The target was the methylated-DNA--protein-cysteine methyltransferase from Paenibacillus.

Target sequence: MNAPEAPNRLYWCELSLEDRRMIIAATERGLCFVSLMAEPYEELLAWAGRRLPGVVPAEDPAVMAEYARQIAEYFAEERTAFTVPIDYIGTPFQQSVWKAVAAIPYGEVRSYADIAAAAGSPRAVRAVGAANGANPIPIVVPCHRVIGTNGTLTGYRGGMKLKEKLLTLEGFAGYKAVGHERFRF

Starting minibinder sequence: SNNSGGNISPAERAELRRRMDEASRRLEEIARRARELGMEKKFAEPIESLHVDLAVLEEYWRYREYDDLETLLPEVEEFLEFLEEELDAAEAAQ

Structure prediction before any mutation:
């Protein structure tokens, strides 16, 4: 992505779900960031420094309330689809991948090859894998629903345990827990 | 900590560029070796996939997305090595 006129504001809030602390962030255009790591605010600052240089995050739970509510409902198994606006901040290739991933229905999975085709670059399976791993909005853009071609789980930024937990939450049990599959010839 | 996208050193940036250029050169050599062995069909899809990966790396370079470049480039380099090993084996079997 060219560095177009940056969004004026980046809002965030903390979201506490049972055994998980998260930070979520949105621009005036929509949700753009969901944390997965142990240091959520540091994760947000690092991401924003790369993707939105010069924009300082502002804590505003009121602005973030609907985003937080939908994510909480998802974990409570009360929601299977998100309706909040999404602001895809990334290169054109990354955005094409993330939009294709966003279309995967709850409880379904797709292969990296399926996503490559849907994103308009059917030969880009390896690059799709890297872009899926770089997804800044996990959960809502469901990168956990992308699996290896033979039904195997491959890398996930939040760890393989989280990927398996999210798939189990969604009722999918047809995966195989094996290592990386990027080197198929 | 360092904002990796905007804060890599000139030396680190130059090394990434060198590695990307070398990856392009390696892919051209793989294509030549496959042709000399009569294995163009076997290598056509892997080669095309690497051309697409290189195009994505160039997009990351243009957008100064060095973290994402540093994630994808090693995967490209590993697949190049795999194909080179396949060609080595095929040449040894000649």
């Amino acid at each position: 992505m060219n560095a177009p006129e940056a969004p004026n504001r980046l809002y965030w809030c903390e979201l506490s779900l049972e055994d998980r602390r998260m930070i979520i962030a949105a621009t005036e255009r929509g949700l753009c960031f969901v944390s997965l790591m142990a240091e959520p605010y540091e994760e947000l600052l690092a991401w924003a420094g790369r993707r939105l240089p010069g924009v300082v995050p502002a804590e505003d739970p009121a602005v973030m309330a609907e985003y937080a509510r939908q994510i909480a409902e998802y974990f409570a198994e009360e929601r299977t689809a998100f309706t909040v606006p999404i602001d895809y901040i990334g290169t054109p290739f990354q955005q094409s991948v993330w939009k294709a991933v966003a279309a995967i229905p709850y409880g379904e999975v797709r292969s990296y090859a399926d996503i490559a085709a849907a994103a308009g670059s059917p030969r880009a399976v390896r690059a799709v894998g890297a872009a899926n791993g770089a997804n800044p909005i996990p959960i809502v853009v469901p990168c956990h629903r992308v699996i290896g071609t033979n039904g195997t789980l491959t890398g996930y930024r939040g760890g393989m345990k989280l990927k398996e937990k999210l798939l189990t939450l969604e009722g999918f049990a047809g995966y195989k827990a094996v290592g990386h599959e990027r080197f198929r010839f | 900590s360092n904002n990796s996208g905007g804060n890599i050193s000139p030396a680190e940036r130059a090394e990434l560029r060198r590695r990307m250029d070398e990856a392009s050169r390696r892919l051209e050599e793989i294509a030549r070796r496959a042709r000399e062995l009569g294995m163009e069909k076997k290598f056509a899809e892997p080669i095309e996939s690497l051309h697409v990966d290189l195009a994505v790396l160039e997009e990351y370079w243009r957008y100064r997305e060095y973290d994402d470049l540093e994630t994808l480039l090693p995967e490209v380099e590993e697949f190049l090595e795999f194909l080179e090993e396949e060609l080595d084996a095929a040449e040894a079997a000649q």

All structures and binding outcomes described here were computational predictions, and none was measured in the laboratory.

Of the starting design and its K42G variant, the former was predicted to bind better, and it remained the parent. Lys42, in the binder's second helix, had rested against target Phe185, which glycine only grazed. Binder Glu78 also lost contact with target Phe183. Removing the side chain may have cost both nonpolar contact and helix stability.

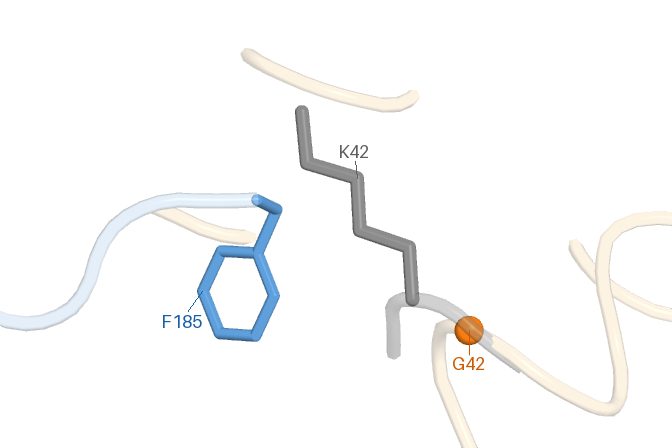
K42G beside target Phe185, with the old side chain in gray, the new one in orange and target residues in blue. Each close-up shows one of several predicted models, with close polar atoms joined by dashes; the description keeps to bonds found in a majority of the models.

Against the parent, S1M was predicted to leave a much poorer binder. Ser1, at the binder's N-terminus, had made no persistent contact with the target, yet the methionine variant could not be placed with confidence. The contacts did not explain this result.

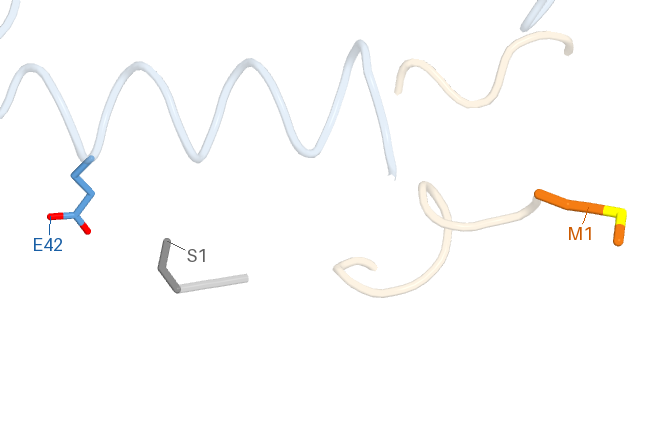
S1M, with the variant overlaid on the parent's pose, and target Glu42.

E59Y was predicted to impair binding severely. Glu59, in the binder's second helix, had lain against target Thr91, Pro92 and Phe93, hydrogen-bonding to Thr91 and to the backbone of Phe93. The variant adopted a different pose, with Tyr59 against target Met37 and hydrogen-bonded to target Arg157. A bulky, neutral ring presumably could not reproduce the carboxylate's bonds at the original site.

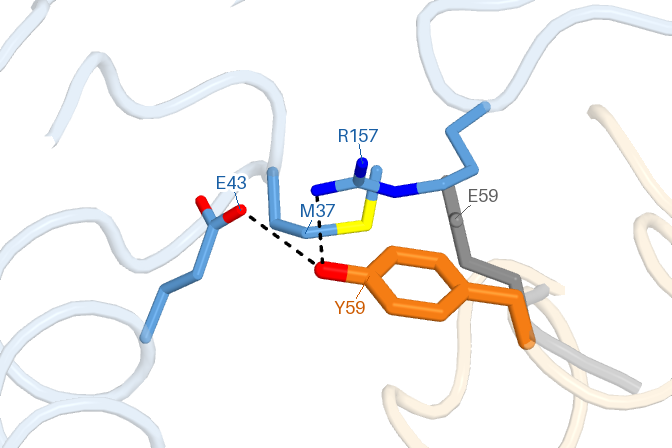
E59Y, with the parent overlaid on the new pose, and target Met37, Glu43 and Arg157.

In the S24A variant, predicted binding was preserved. Neither serine nor alanine at this position in the binder's first helix engaged the target consistently. Binder Val52 lost its contact with target Arg123 at no apparent cost. The parent was retained.

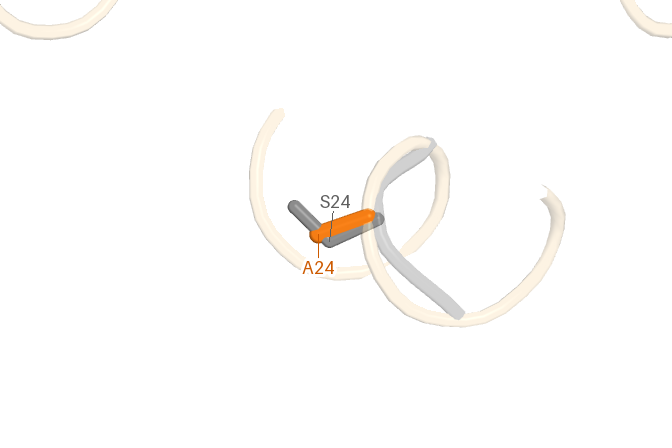
S24A, with no target residue near enough to be drawn.

Between the parent and the D53Y variant, the prediction favored the parent by a wide margin. Asp53, in the binder's second helix, had formed a salt bridge with target Arg126 and a hydrogen bond to the backbone of target Ala127. The tyrosine variant had no reliable placement on the target. Loss of the negative charge and the added bulk were both plausible causes.

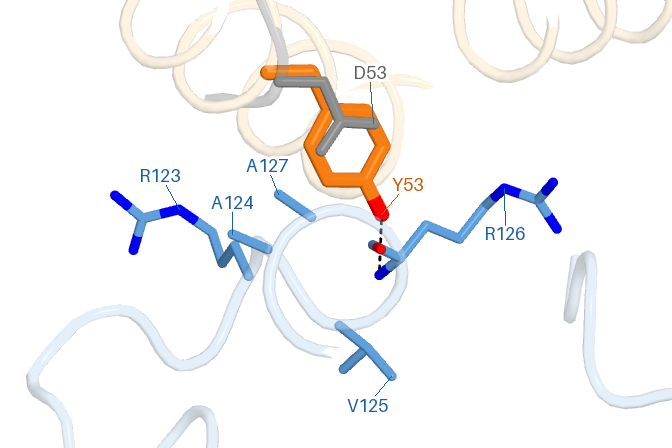
D53Y with target Arg123, Ala124, Val125, Arg126 and Ala127.

Relative to the parent, P74E was predicted to yield a better binder, and this variant became the new parent. Position 74, in the binder's third helix, had no lasting target contact before or after the change, so any benefit appeared indirect. Proline lacks the amide hydrogen needed for helical hydrogen bonding, and replacing it may have steadied a helix that carried several interface residues. The added negative charge may also have suited the arginine-rich target surface.

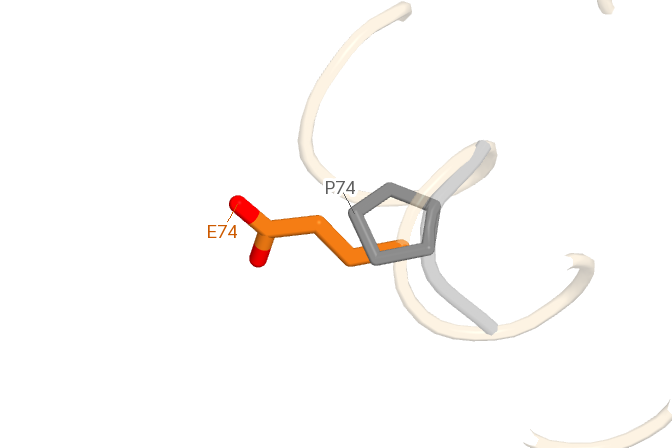
P74E, with no target residue within drawing range.

F82L, made on the P74E parent, probably made no difference to binding and was not kept. Phe82, in the binder's third helix, had packed against target Phe185, whereas the smaller leucine made no regular target contact. This aromatic pairing seemed dispensable, perhaps because several other binder residues also surrounded Phe185 in the parent.

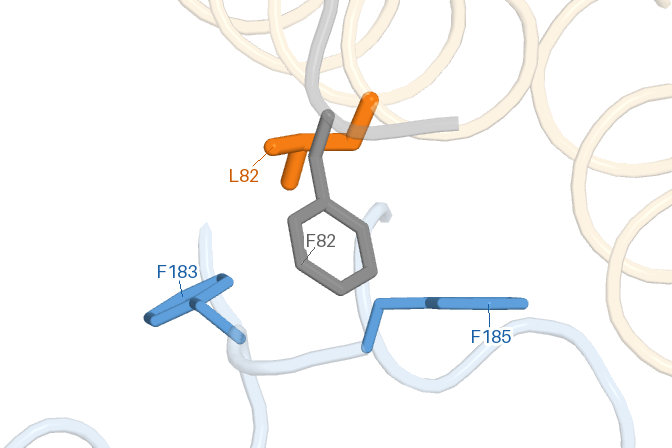
F82L with target Phe183 and Phe185.

The N3V variant showed essentially the same predicted binding as the parent and was set aside. Asn3, in the binder's N-terminal loop, had only brushed target Pro53, and valine made no sustained contact. So marginal an interaction probably had little to contribute.

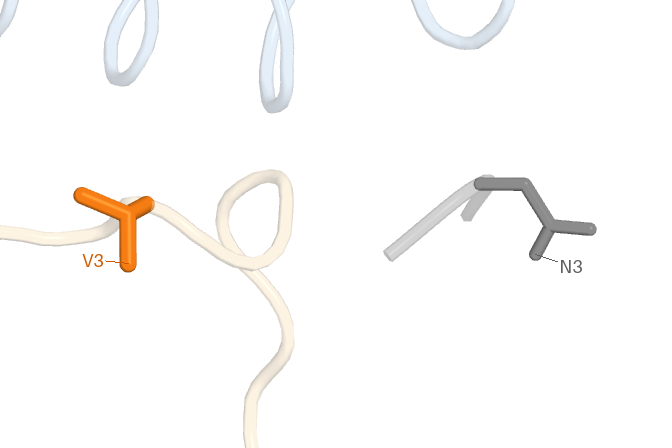
N3V, with the parent overlaid on the new pose and no target residue close enough to show.

Of the parent and the E75D variant, neither was predicted to be the better binder, so the parent stood. Glu75, in the binder's third helix, had lain against target Arg126. Aspartate kept that contact and formed a salt bridge with target Arg182. Both acids apparently suited this basic patch, and the additional ion pair brought no evident advantage.

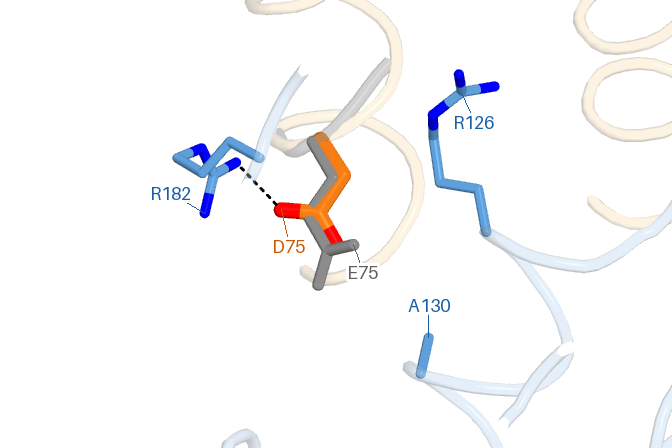
E75D with target Arg126, Ala130 and Arg182.

Compared with the parent, E59D was predicted to produce a far weaker binder. Aspartate retained the charge of binder Glu59 but was one methylene shorter, and it maintained none of the hydrogen bonds or packing with target Thr91, Pro92 and Phe93. Charge alone was evidently insufficient, and the carboxylate probably needed the full reach of glutamate.

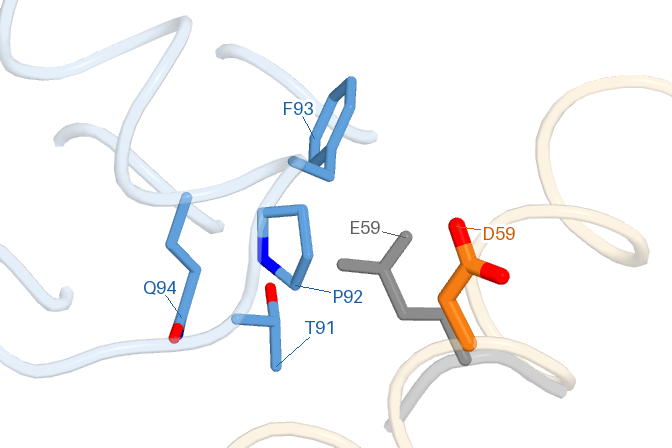
E59D with target Thr91, Pro92, Phe93 and Gln94.

E59R was expected to weaken binding greatly. Where binder Glu59 had hydrogen-bonded to target Thr91 and the Phe93 backbone, the arginine variant gave no dependable bound model. Arginine offered length, but its positively charged end group donates hydrogen bonds, making it a likely mismatch for a site that had accommodated an acceptor.

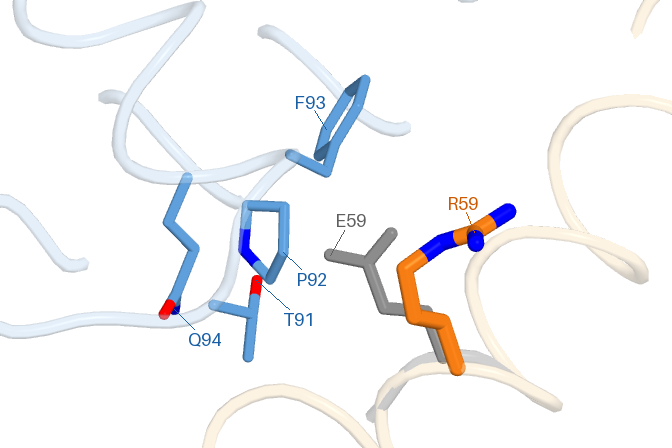
E59R, with the variant overlaid on the parent's pose, and target Thr91, Pro92, Phe93 and Gln94.

With D67E, predicted binding was maintained, and the parent was not replaced. At this position in the binder's third helix, aspartate and glutamate each packed against target Arg50 and formed a salt bridge with it. The flexible arginine side chain could presumably adjust to either length of acid.

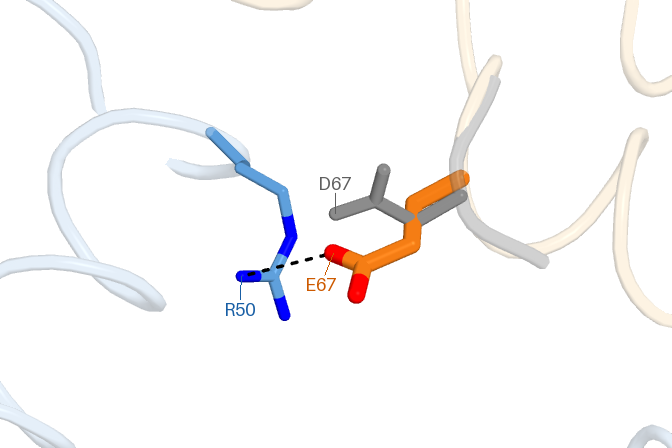
D67E with target Arg50.

Of the parent and the E59I variant, the parent was by far the better predicted binder. The contacts of binder Glu59 with target Thr91, Pro92 and Phe93 disappeared, and in a different pose Ile59 lay against target Gly133 and Arg157. Isoleucine has no side-chain hydrogen-bonding group. Together with the tyrosine, aspartate and arginine results, this suggested that the site required a carboxylate held at the proper distance.

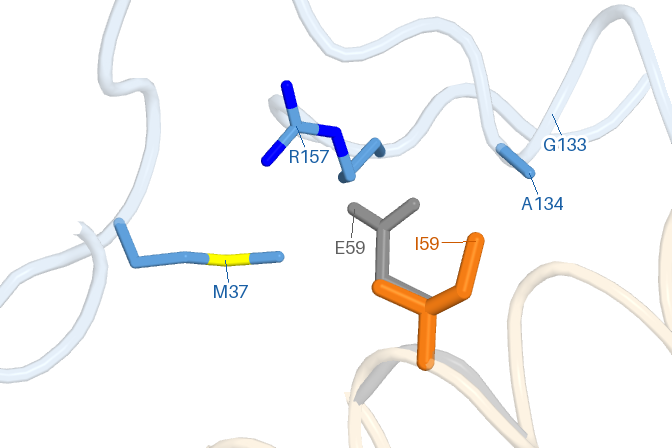
E59I, with the parent overlaid on the new pose, and target Met37, Gly133, Ala134 and Arg157.

Against the parent, E65Y was predicted to give a stronger binder, and it was carried forward with P74E as the new parent. Glu65, in the loop between the binder's second and third helices, had formed a salt bridge with target Arg51. Tyrosine gave up that bridge but still packed against Arg51, and extended to target Gly90, Thr91 and Gln94. Binder Asp67 meanwhile gained a salt bridge to Arg51. The ring thus appeared to broaden the interface while a neighboring acid took over the charge pairing.

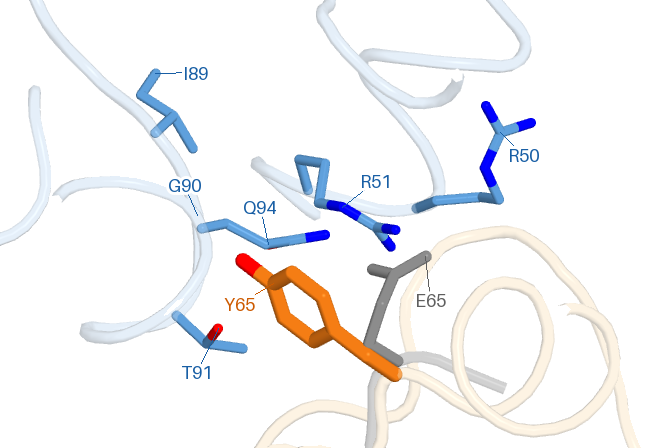
E65Y with target Arg50, Arg51, Ile89, Gly90, Thr91 and Gln94.

V76Y, made on the P74E+E65Y parent, probably left binding unaltered and was not adopted. Val76, in the binder's third helix, had made only glancing contact with target Arg126, and tyrosine did no more. The larger side chain was tolerated but found no additional target surface.

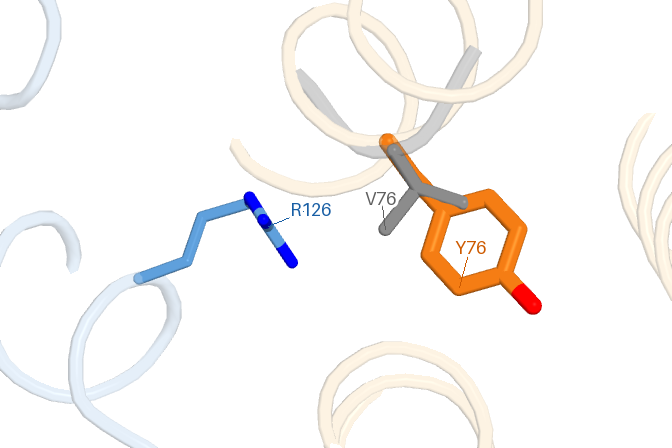
V76Y with target Arg126.

In the F82M variant, modelled binding stayed level with the parent, which was kept. Like leucine before it, methionine lost the contact between binder Phe82 and target Phe185. Two nonaromatic replacements therefore indicated that the ring contributed little.

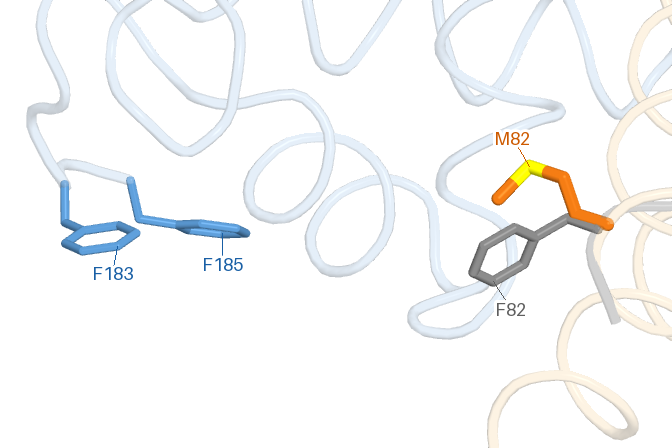
F82M with target Phe183 and Phe185.

Between the parent and the V52A variant, neither had the advantage in predicted binding, and valine was retained. At this position in the binder's second helix, both residues packed against target Arg123 and Ala124. A single methyl group seemed sufficient for that contact.

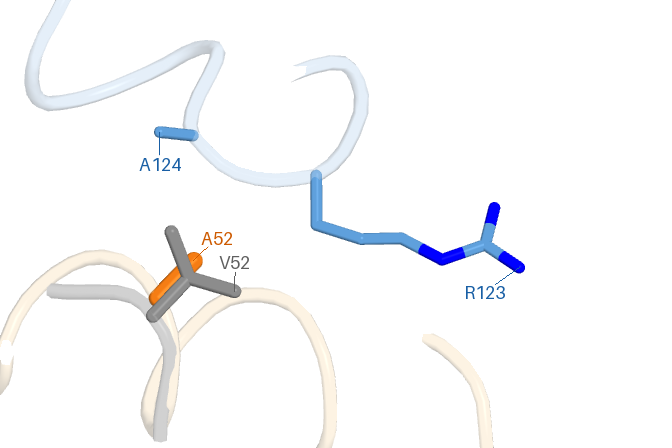
V52A with target Arg123 and Ala124.

Relative to the parent, Y63K was predicted to leave a substantially poorer binder and was discarded. Tyr63, late in the binder's second helix, had covered target Thr91 and Pro92, whereas lysine reached only Thr91. Contacts were also lost between binder Val52 and target Arg123, binder Glu59 and target Phe93, and binder Tyr65 and target Gln94. A flexible, charged chain was probably a poor substitute for a flat ring against proline, and its loss appeared to loosen the wider interface.

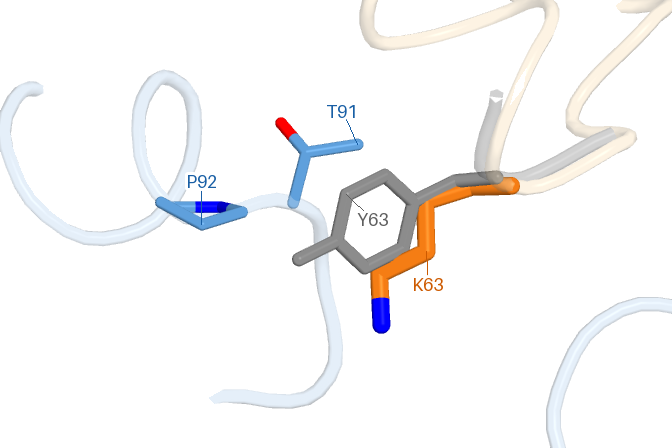
Y63K with target Thr91 and Pro92.

The best design overall was P74E+E65Y, which had a confidently modelled interface and was predicted to bind far better than the starting design.

Final sequence: SNNSGGNISPAERAELRRRMDEASRRLEEIARRARELGMEKKFAEPIESLHVDLAVLEEYWRYRYYDDLETLLEEVEEFLEFLEEELDAAEAAQ

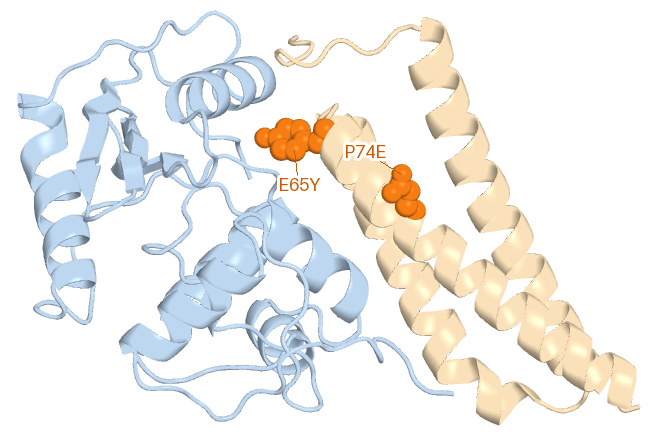
The final complex, with the target in pale blue, the binder in pale orange and side chains that differ from the start as orange spheres.

The predictions favored a binder anchored on target Gly90 to Gln94, with glutamate at binder position 59 supplying hydrogen bonds and tyrosines at 63 and 65 supplying broad packing. They also favored acids facing the target's arginines: aspartate at binder position 53 for Arg126, and either aspartate or glutamate at 67 for Arg50 and at 75 for Arg126 and Arg182. Away from direct contact, glutamate was preferred to proline at binder position 74. Binder Val56, Tyr60, Asp68, Leu72 and Phe79 also lined the interface, but their importance was not tested.

Near target Phe185, lysine was preferred to glycine at binder position 42, while position 82 accepted any of the three hydrophobic residues examined. A small nonpolar side chain sufficed at binder position 52, and positions 3, 24 and 76 tolerated the changes made. The predictions most strongly disfavored shortening Glu59 or replacing its carboxylate, putting a bulky neutral residue at 53, exchanging the ring at 63 for lysine and, for reasons that remained unclear, placing methionine at position 1.